# Nanobody substitutions against the toxin RelE

The target was the bacterial addiction module toxin RelE: MRVFVNKQFRRFSNENAISDDSLCKAVHEISIGLIHANLGGGIYKQRIARKGQGKSGGFRTIIFFKAHKTAFFILGFAKNAQDNLERNEVAGLKDLAGRMLSYDEKIIAIAVKDGALEEISCEQDVS

The starting nanobody, numbered sequentially like the target, was: QVQLVESGGGLVQAGGSLRLSCAASGITLSSYRVAWYRQDPGKQRALVARIGTEGTIYYDDSVKGRFTISRDNAKNTVHLQMNSLKPEDTAVYYCNAYDLLRNLEYWGQGTQVTVSS

The two are predicted to dock like this:
């Protein structure tokens, strides 16, 4: 299982001191069916614990996930009110997920080389 | 060049009303989540009301039933009707436009609302 962040999400995770280990844990939770919300089309909304606050007080993330293949972290939110997605926003995300979850290795390699995507290492949880 | 310009703030007695307006140039507000935030001295901006691209509306509990957010797409504006004003509503109010998918966010300069007893 390969795990990626886009530029926007990396900026969010850095600003909020979210470790790659926390991101790997969120992908593992999806892979074993511990899902906060399934939006359809391979799109998941998962919570990430904030230090000292547990999951209910933490961050919310949008992840494009295809079992046994890829996960992409796309968006993050620090406030619950901002993660209420509207129908047209979900439709836009589904269109993007349809393209990204279909990326072959060549497209992924170009996106990583160009800095649009960054691969993260998840040793324990992504099998 | 994108600008959001707030207007309609001022001084009003408790129980009175104000109508804030946010006029945009350089973007089409109908494609953005538009929100009103308030800022008290020395505090972070707090969400007061938001209207989504499909008309979904959020209000902070402190303003429900008193404030109404609305769009006027023909004039590229968003309004906040503020009724039954209380001294606690005194703050600087900011317009915010946010496109979630493109991660584009814009802020106005703010308008002062002062509610006297």
């Amino acid at each position: 299982m390969r795990v990626f962040v886009n530029k926007q999400f990396r900026r969010f995770s850095n600003e909020n001191a979210i470790s790659d280990d926390s991101l790997c844990k969120a992908v593992h939770e999806i892979s074993i069916g511990l899902i906060h919300a399934n939006l359809g089309g391979g799109i998941y909304k998962q919570r990430i614990a904030r230090k000292g606050q547990g999951k209910s007080g933490g961050f919310r993330t949008i992840i494009f996930f295809k079992a046994h293949k890829t996960a992409f972290f796309i968006l993050g939110f620090a406030k619950n009110a901002q993660d209420n997605l509207e129908r047209n926003e979900v439709a836009g995300l589904k269109d993007l997920a349809g393209r990204m979850l279909s990326y072959d290795e060549k497209i992924i390699a170009i996106a990583v080389k160009d800095g649009a995507l960054e691969e993260i290492s998840c040793e324990q949880d992504v099998s | 060049q994108v600008q959001l310009v707030e207007s309609g703030g001022g001084l009003v007695q408790a129980g009175g009303s104000l109508r804030l307006s946010c006029a945009a140039s350089g973007i089409t507000l109908s494609s953005y989540r538009v929100a009103w935030y308030r800022q008290d001295p020395g505090k972070q901006r707090a969400l007061v009301a938001r209207i989504g691209t499909e008309g979904t509306i959020y209000y902070d509990d402190s303003v429900k039933g008193r404030f109404t957010i609305s769009r006027d797409n023909a004039k590229n504006t968003v309004h906040l009707q503020m009724n039954s004003l209380k001294p606690e509503d005194t703050a600087v109010y900011y317009c915010n436009a946010y496109d979630l998918l493109r991660n584009l966010e814009y802020w106005g300069q703010g308008t002062q609302v002062t509610v006297s007893s």

All structures and binding effects here are computed estimates that only experiments could confirm.

## Round 1: Glu54Trp

The binder's CDR2 residue Glu54 lay against target residues Glu86 to Asn88, forming hydrogen bonds and a salt bridge with Arg87. Relative to the starting sequence, Glu54Trp was predicted to be highly detrimental to binding. No reliable complex emerged, perhaps because a bulky indole suits this polar patch poorly.

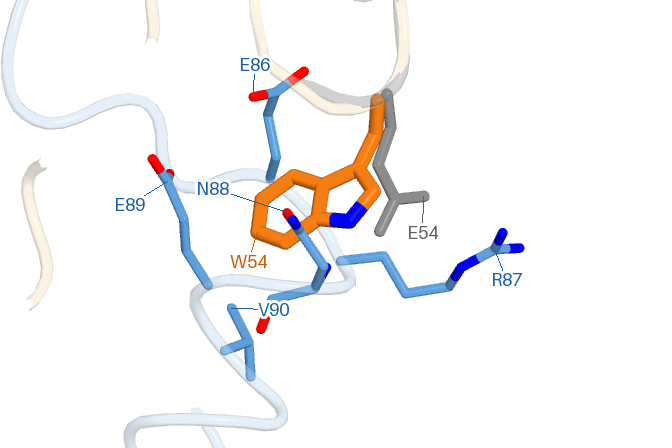
Glu54Trp beside target Glu86, Arg87 and Asn88, with the old side chain gray, the new one orange and target residues blue. In every panel, a dashed line is a polar contact in that particular model; only those that persist from model to model count as bonds in the text.

## Round 2: Asn103Asp

Asn103, in CDR3, rested against the target's Gln8. The prediction was that Asn103Asp strengthened binding. Aspartate kept that contact and added a salt bridge to Arg11 on the same helix, suggesting a benefit from complementary charge at little change in size. This variant became the parent sequence, the basis for further substitutions.

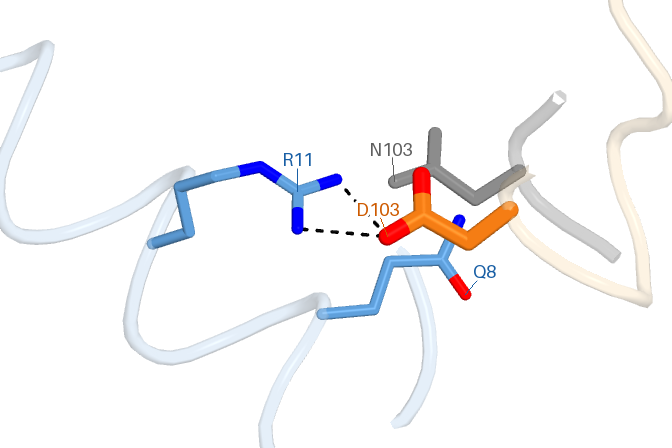
Asn103Asp with target Gln8 and Arg11.

## Round 3: Thr28Ile, Arg33Lys, Ile57Thr and Asp103Asn

Binder Thr28 and Ile57 had no stable target contacts. Arg33, in CDR1, bonded to the target's Asn84 backbone and paired with Glu89, while Asp103 paired with Arg11. With these substitutions, the modelled binder gripped much worse and found no dependable pose. Reversing the Asp103 gain may have contributed, as may losing arginine's branched hydrogen-bonding group.

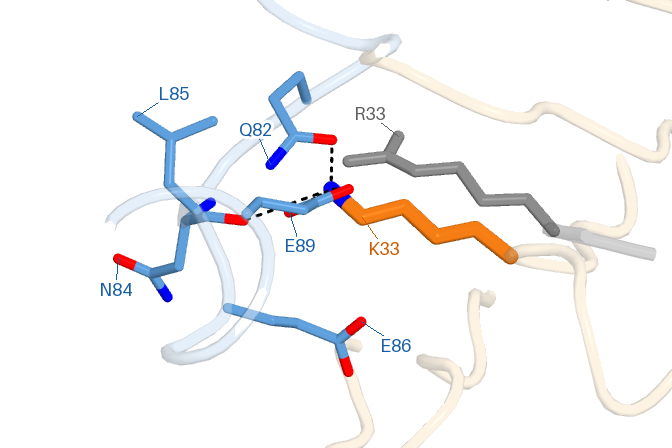
Arg33Lys near target Asn84 and Glu89.

## Round 4: Leu100Ile

CDR3's Leu100 touched target Leu75, Phe77 and Glu89, and its backbone bonded to Gln8. With Leu100Ile installed, the nanobody was predicted to be a superior binder, and it became the parent sequence.

The pose shifted, and isoleucine exchanged Phe77 and Gln8 for Leu93. Binder Gln44 reached the target's Glu15 backbone and Tyr58 met Ala81, although Asp103 lost its salt bridge. The β-branched side chain may have fitted better between the target's strand and helix.

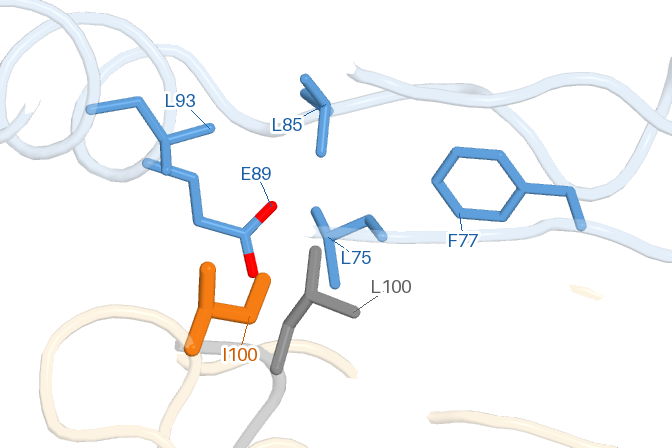
Leu100Ile among target Leu75, Phe77, Glu89 and Leu93.

## Round 5: Glu54His, Tyr58His, Tyr98Ile and Ile100Trp

In CDR2, Glu54 contacted target residues 86 to 88, and Tyr58 touched Ala81 and Gln82. In CDR3, Tyr98 lay on target Gln8 and Leu75, and Ile100 on Leu75, Glu89 and Leu93. Carrying all four substitutions, the nanobody was probably a far weaker binder than the parent sequence, with no credible pose computed. Crowding by Trp100 was one possible cause among several.

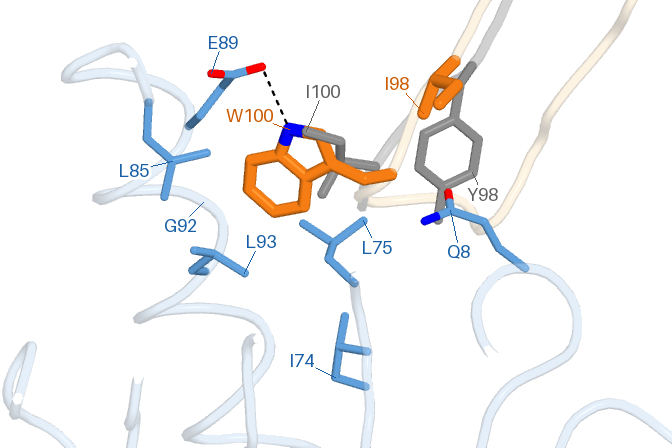
Ile100Trp and Tyr98Ile near target Gln8, Leu75, Glu89 and Leu93.

## Round 6: Leu101Val

The binder's Leu101 sat against the target helix at Gly92 and Leu93. Relative to the parent sequence, Leu101Val was predicted to be detrimental to binding. Valine kept Gly92 but touched Leu96 instead of Leu93. In this setting, the shorter side chain may have covered the hydrophobic surface less well.

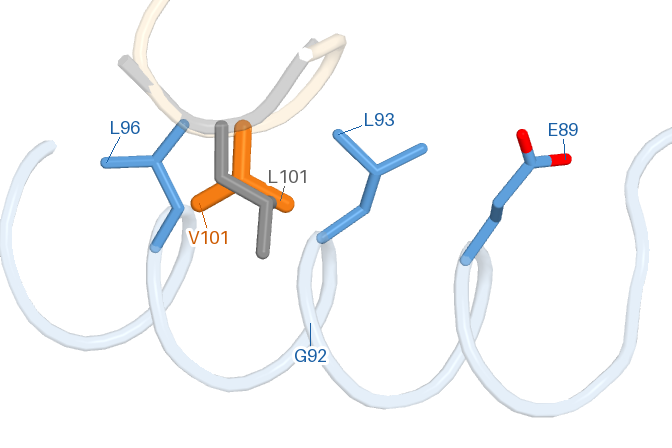
Leu101Val against target Gly92, Leu93 and Leu96.

## Round 7: Gly55Asn

The backbone of Gly55, in CDR2, hydrogen-bonded to target Glu86. The calculations suggested that Gly55Asn weakened binding. Asparagine only grazed Glu86, and the pose moved, drawing binder Ile100 from Leu93 toward Phe77. Glycine's flexibility probably helped the loop aim its backbone at the carboxylate.

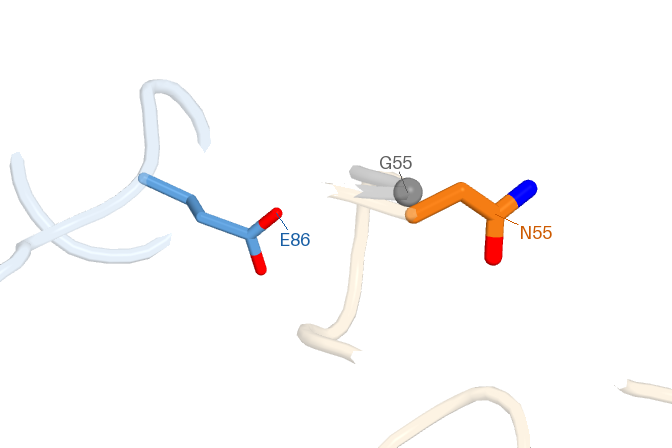
Gly55Asn beside target Glu86.

## Round 8: Tyr58Leu

Binder Tyr58 lay against target Ala81 and Gln82, hydrogen-bonding to the latter. With Tyr58Leu, the binder was expected to grip the target worse. Leucine still touched Gln82 but lost Ala81 and could not make the hydrogen bond, which plausibly explained the cost of this substitution alone.

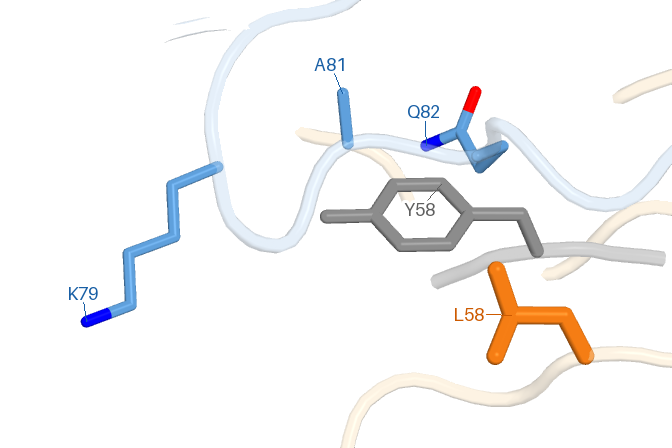
Tyr58Leu near target Ala81 and Gln82.

## Round 9: Glu105Gln

CDR3's Glu105 formed a salt bridge with target Arg11. With Glu105Gln installed, the model indicated an inferior binder. Glutamine held no steady contact, and the pose shifted, breaking the bond from binder Gly55 to Glu86. Because the two side chains are similar in size, the lost charge was the likely cause.

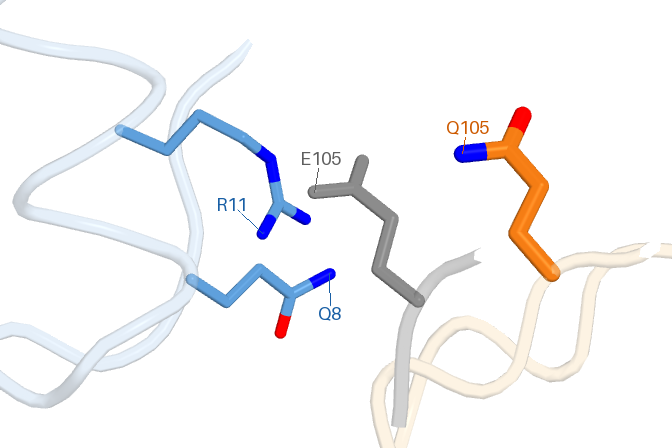
Glu105Gln with target Gln8 and Arg11.

## Round 10: Arg33Met, Tyr98Ala, Asp103Thr and Glu105His

Binder Arg33 and Glu105 paired with target Glu89 and Arg11, respectively, and Tyr98 covered Gln8 and Leu75. Asp103 now touched target Asn6 and bonded to the backbone of Lys7 and Gln8. Carrying these substitutions, the nanobody was predicted to bind far more weakly than the parent sequence. It had no convincing pose, plausibly because two salt bridges and an aromatic contact were removed together.

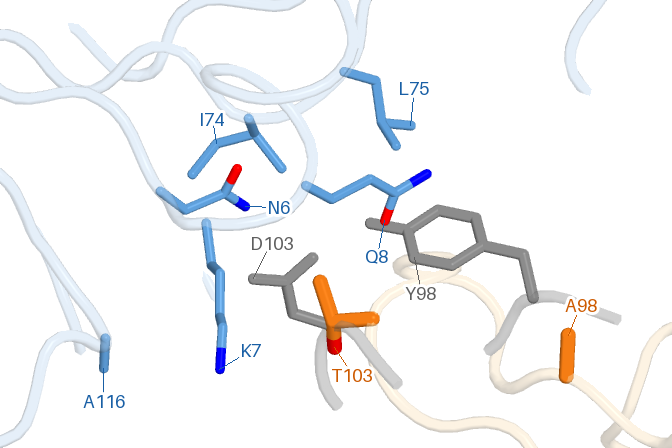
Asp103Thr and Tyr98Ala near target Asn6, Lys7, Gln8 and Leu75.

## Round 11: Gly52Val

Gly52, in CDR2, made only glancing contact with target Glu86. Relative to the parent sequence, Gly52Val was computed to be severely detrimental to binding, and no trustworthy complex formed. So faint a contact did not explain this, but valine may have crowded or distorted the loop surrounding Glu86.

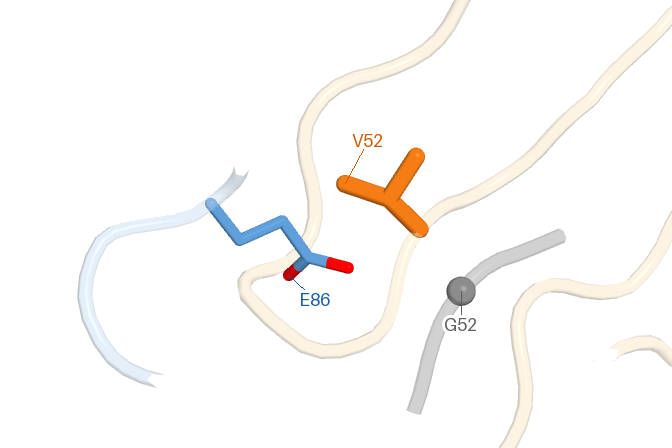
Gly52Val beside target Glu86.

## Round 12: Asp103Tyr

Binder Asp103 touched target Asn6 and bonded to the backbone of Lys7 and Gln8. The estimate was that Asp103Tyr weakened binding. In a shifted pose, tyrosine bonded to Asn6 and the Ile74 backbone and lay against Gln8 and Leu75. These contacts apparently could not replace a small carboxylate at the start of the helix, where exposed backbone NH groups welcome negative charge.

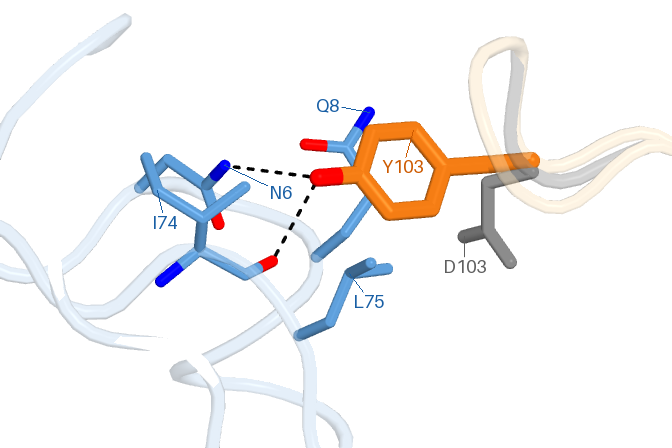
Asp103Tyr among target Asn6, Gln8, Ile74 and Leu75.

## Round 13: Thr53Val, Gly55Phe, Asp103Glu and Glu105Asn

In CDR2, Thr53 hydrogen-bonded to target Glu86 and Asn88, and Gly55 to Glu86. In CDR3, Asp103 held the target's Lys7 and Gln8 backbone, and Glu105 paired with Arg11. With these substitutions, the predicted grip was much worse, and no pose was reliable. Losing the threonine hydroxyl, the flexible glycine and the salt bridge could each have contributed.

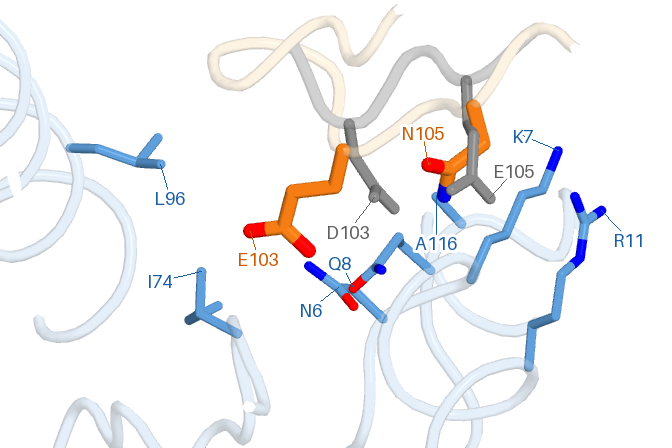
Asp103Glu and Glu105Asn near target Lys7, Gln8 and Arg11.

## Round 14: Arg33Tyr, Thr53His, Gly55Lys and Asp103Gln

Binder Arg33 paired with target Glu89, Thr53 and Gly55 bonded to Glu86, and Asp103 bonded to the Lys7 and Gln8 backbone. With all four replaced, the nanobody was predicted to be a greatly inferior binder. It lacked a credible pose, possibly because larger residues disturbed CDR2 while two useful charges disappeared.

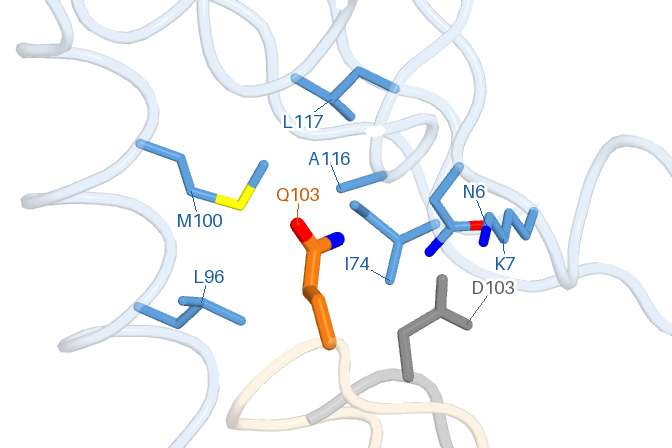
Asp103Gln near target Asn6, Lys7 and Ile74.

## Round 15: Glu54Gly, Thr56Ser, Asp103Gly and Glu105Gln

Binder Glu54 contacted target residues 86 to 88, Thr56 bonded to Glu86, and Asp103 and Glu105 held the helix bearing Gln8 and Arg11. Carrying these substitutions, the nanobody was probably a much weaker binder than the parent sequence, according to the model.

Ser56 preserved threonine's contacts, but Gly54 kept only its backbone bond to Glu86. Gly103 scarcely reached the target, and Gln105 lost Arg11. Removing three acidic side chains therefore seemed the likelier cause.

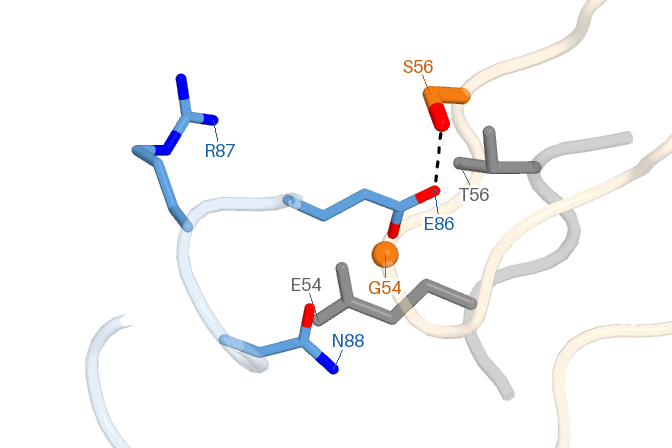
Glu54Gly and Thr56Ser beside target Glu86, Arg87 and Asn88.

## Round 16: Tyr58Leu, Tyr98His, Asp99Asn and Leu101Val

Binder Tyr58 touched target Ala81 and Gln82, and Tyr98 touched Gln8 and Leu75. Asp99 had no stable contact, while Leu101 lay on target Gly92 and Leu93. Relative to the parent sequence, this combination was predicted to be beneficial for binding, and it was retained.

His98 both packed against and hydrogen-bonded to target Gln8, which Asn99 brushed and the Ile100 backbone also bonded. Val101 kept Gly92 and Leu93, while Leu58 only grazed Gln82. Since Tyr58Leu and Leu101Val had each been unfavorable alone, the gain presumably involved His98, Asn99 or an interplay among the four.

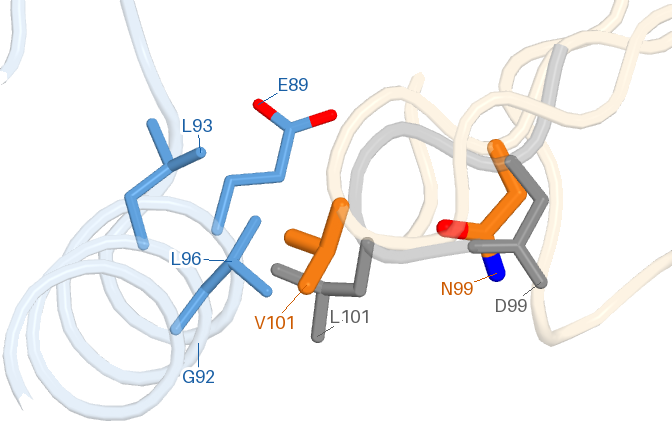
Leu101Val and Asp99Asn with target Glu89, Gly92, Leu93 and Leu96.

## The resulting design

The best design overall carried Tyr58Leu, Tyr98His, Asp99Asn, Leu100Ile, Leu101Val and Asn103Asp: QVQLVESGGGLVQAGGSLRLSCAASGITLSSYRVAWYRQDPGKQRALVARIGTEGTILYDDSVKGRFTISRDNAKNTVHLQMNSLKPEDTAVYYCNAHNIVRDLEYWGQGTQVTVSS

Its interface was modelled with confidence, and its predicted binding was far better than that of the starting nanobody.

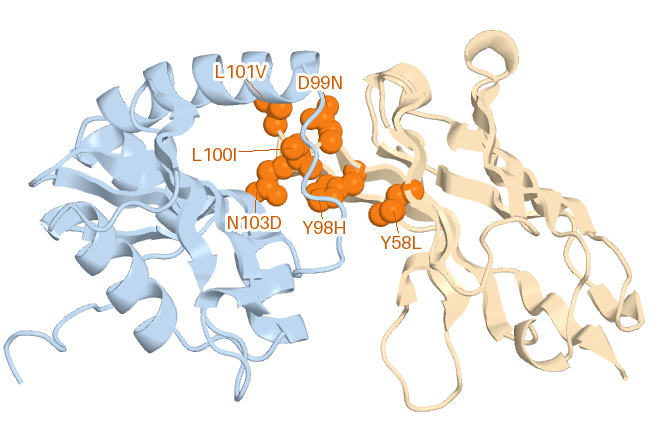
The final complex, with the target pale blue, the binder pale orange and the substituted side chains as orange spheres.

## What RelE asks of a binder

Around the target's Glu86 and Asn88, the predictions favored a compact, hydrogen-bonding CDR2: glycines at 52 and 55, hydroxyl groups at 53 and 56, and glutamate at 54. Nearby, binder Arg33 supplied a positive partner for Glu89, although it was never varied alone.

At the target helix running from Lys7 through Arg11, they favored a short acid at binder position 103 for the backbone, glutamate at 105 for Arg11, and a ring at 98 against Gln8. The target's Leu75, Gly92 and Leu93 suited medium-sized aliphatic residues, with isoleucine at binder position 100 and leucine or, in the final combination, valine at 101.

The predictions argued against adding bulk at binder positions 52, 54 and 55, and against removing the charges at 103 and 105. They supported shortening residues 58 and 101 only together with the substitutions at 98 and 99.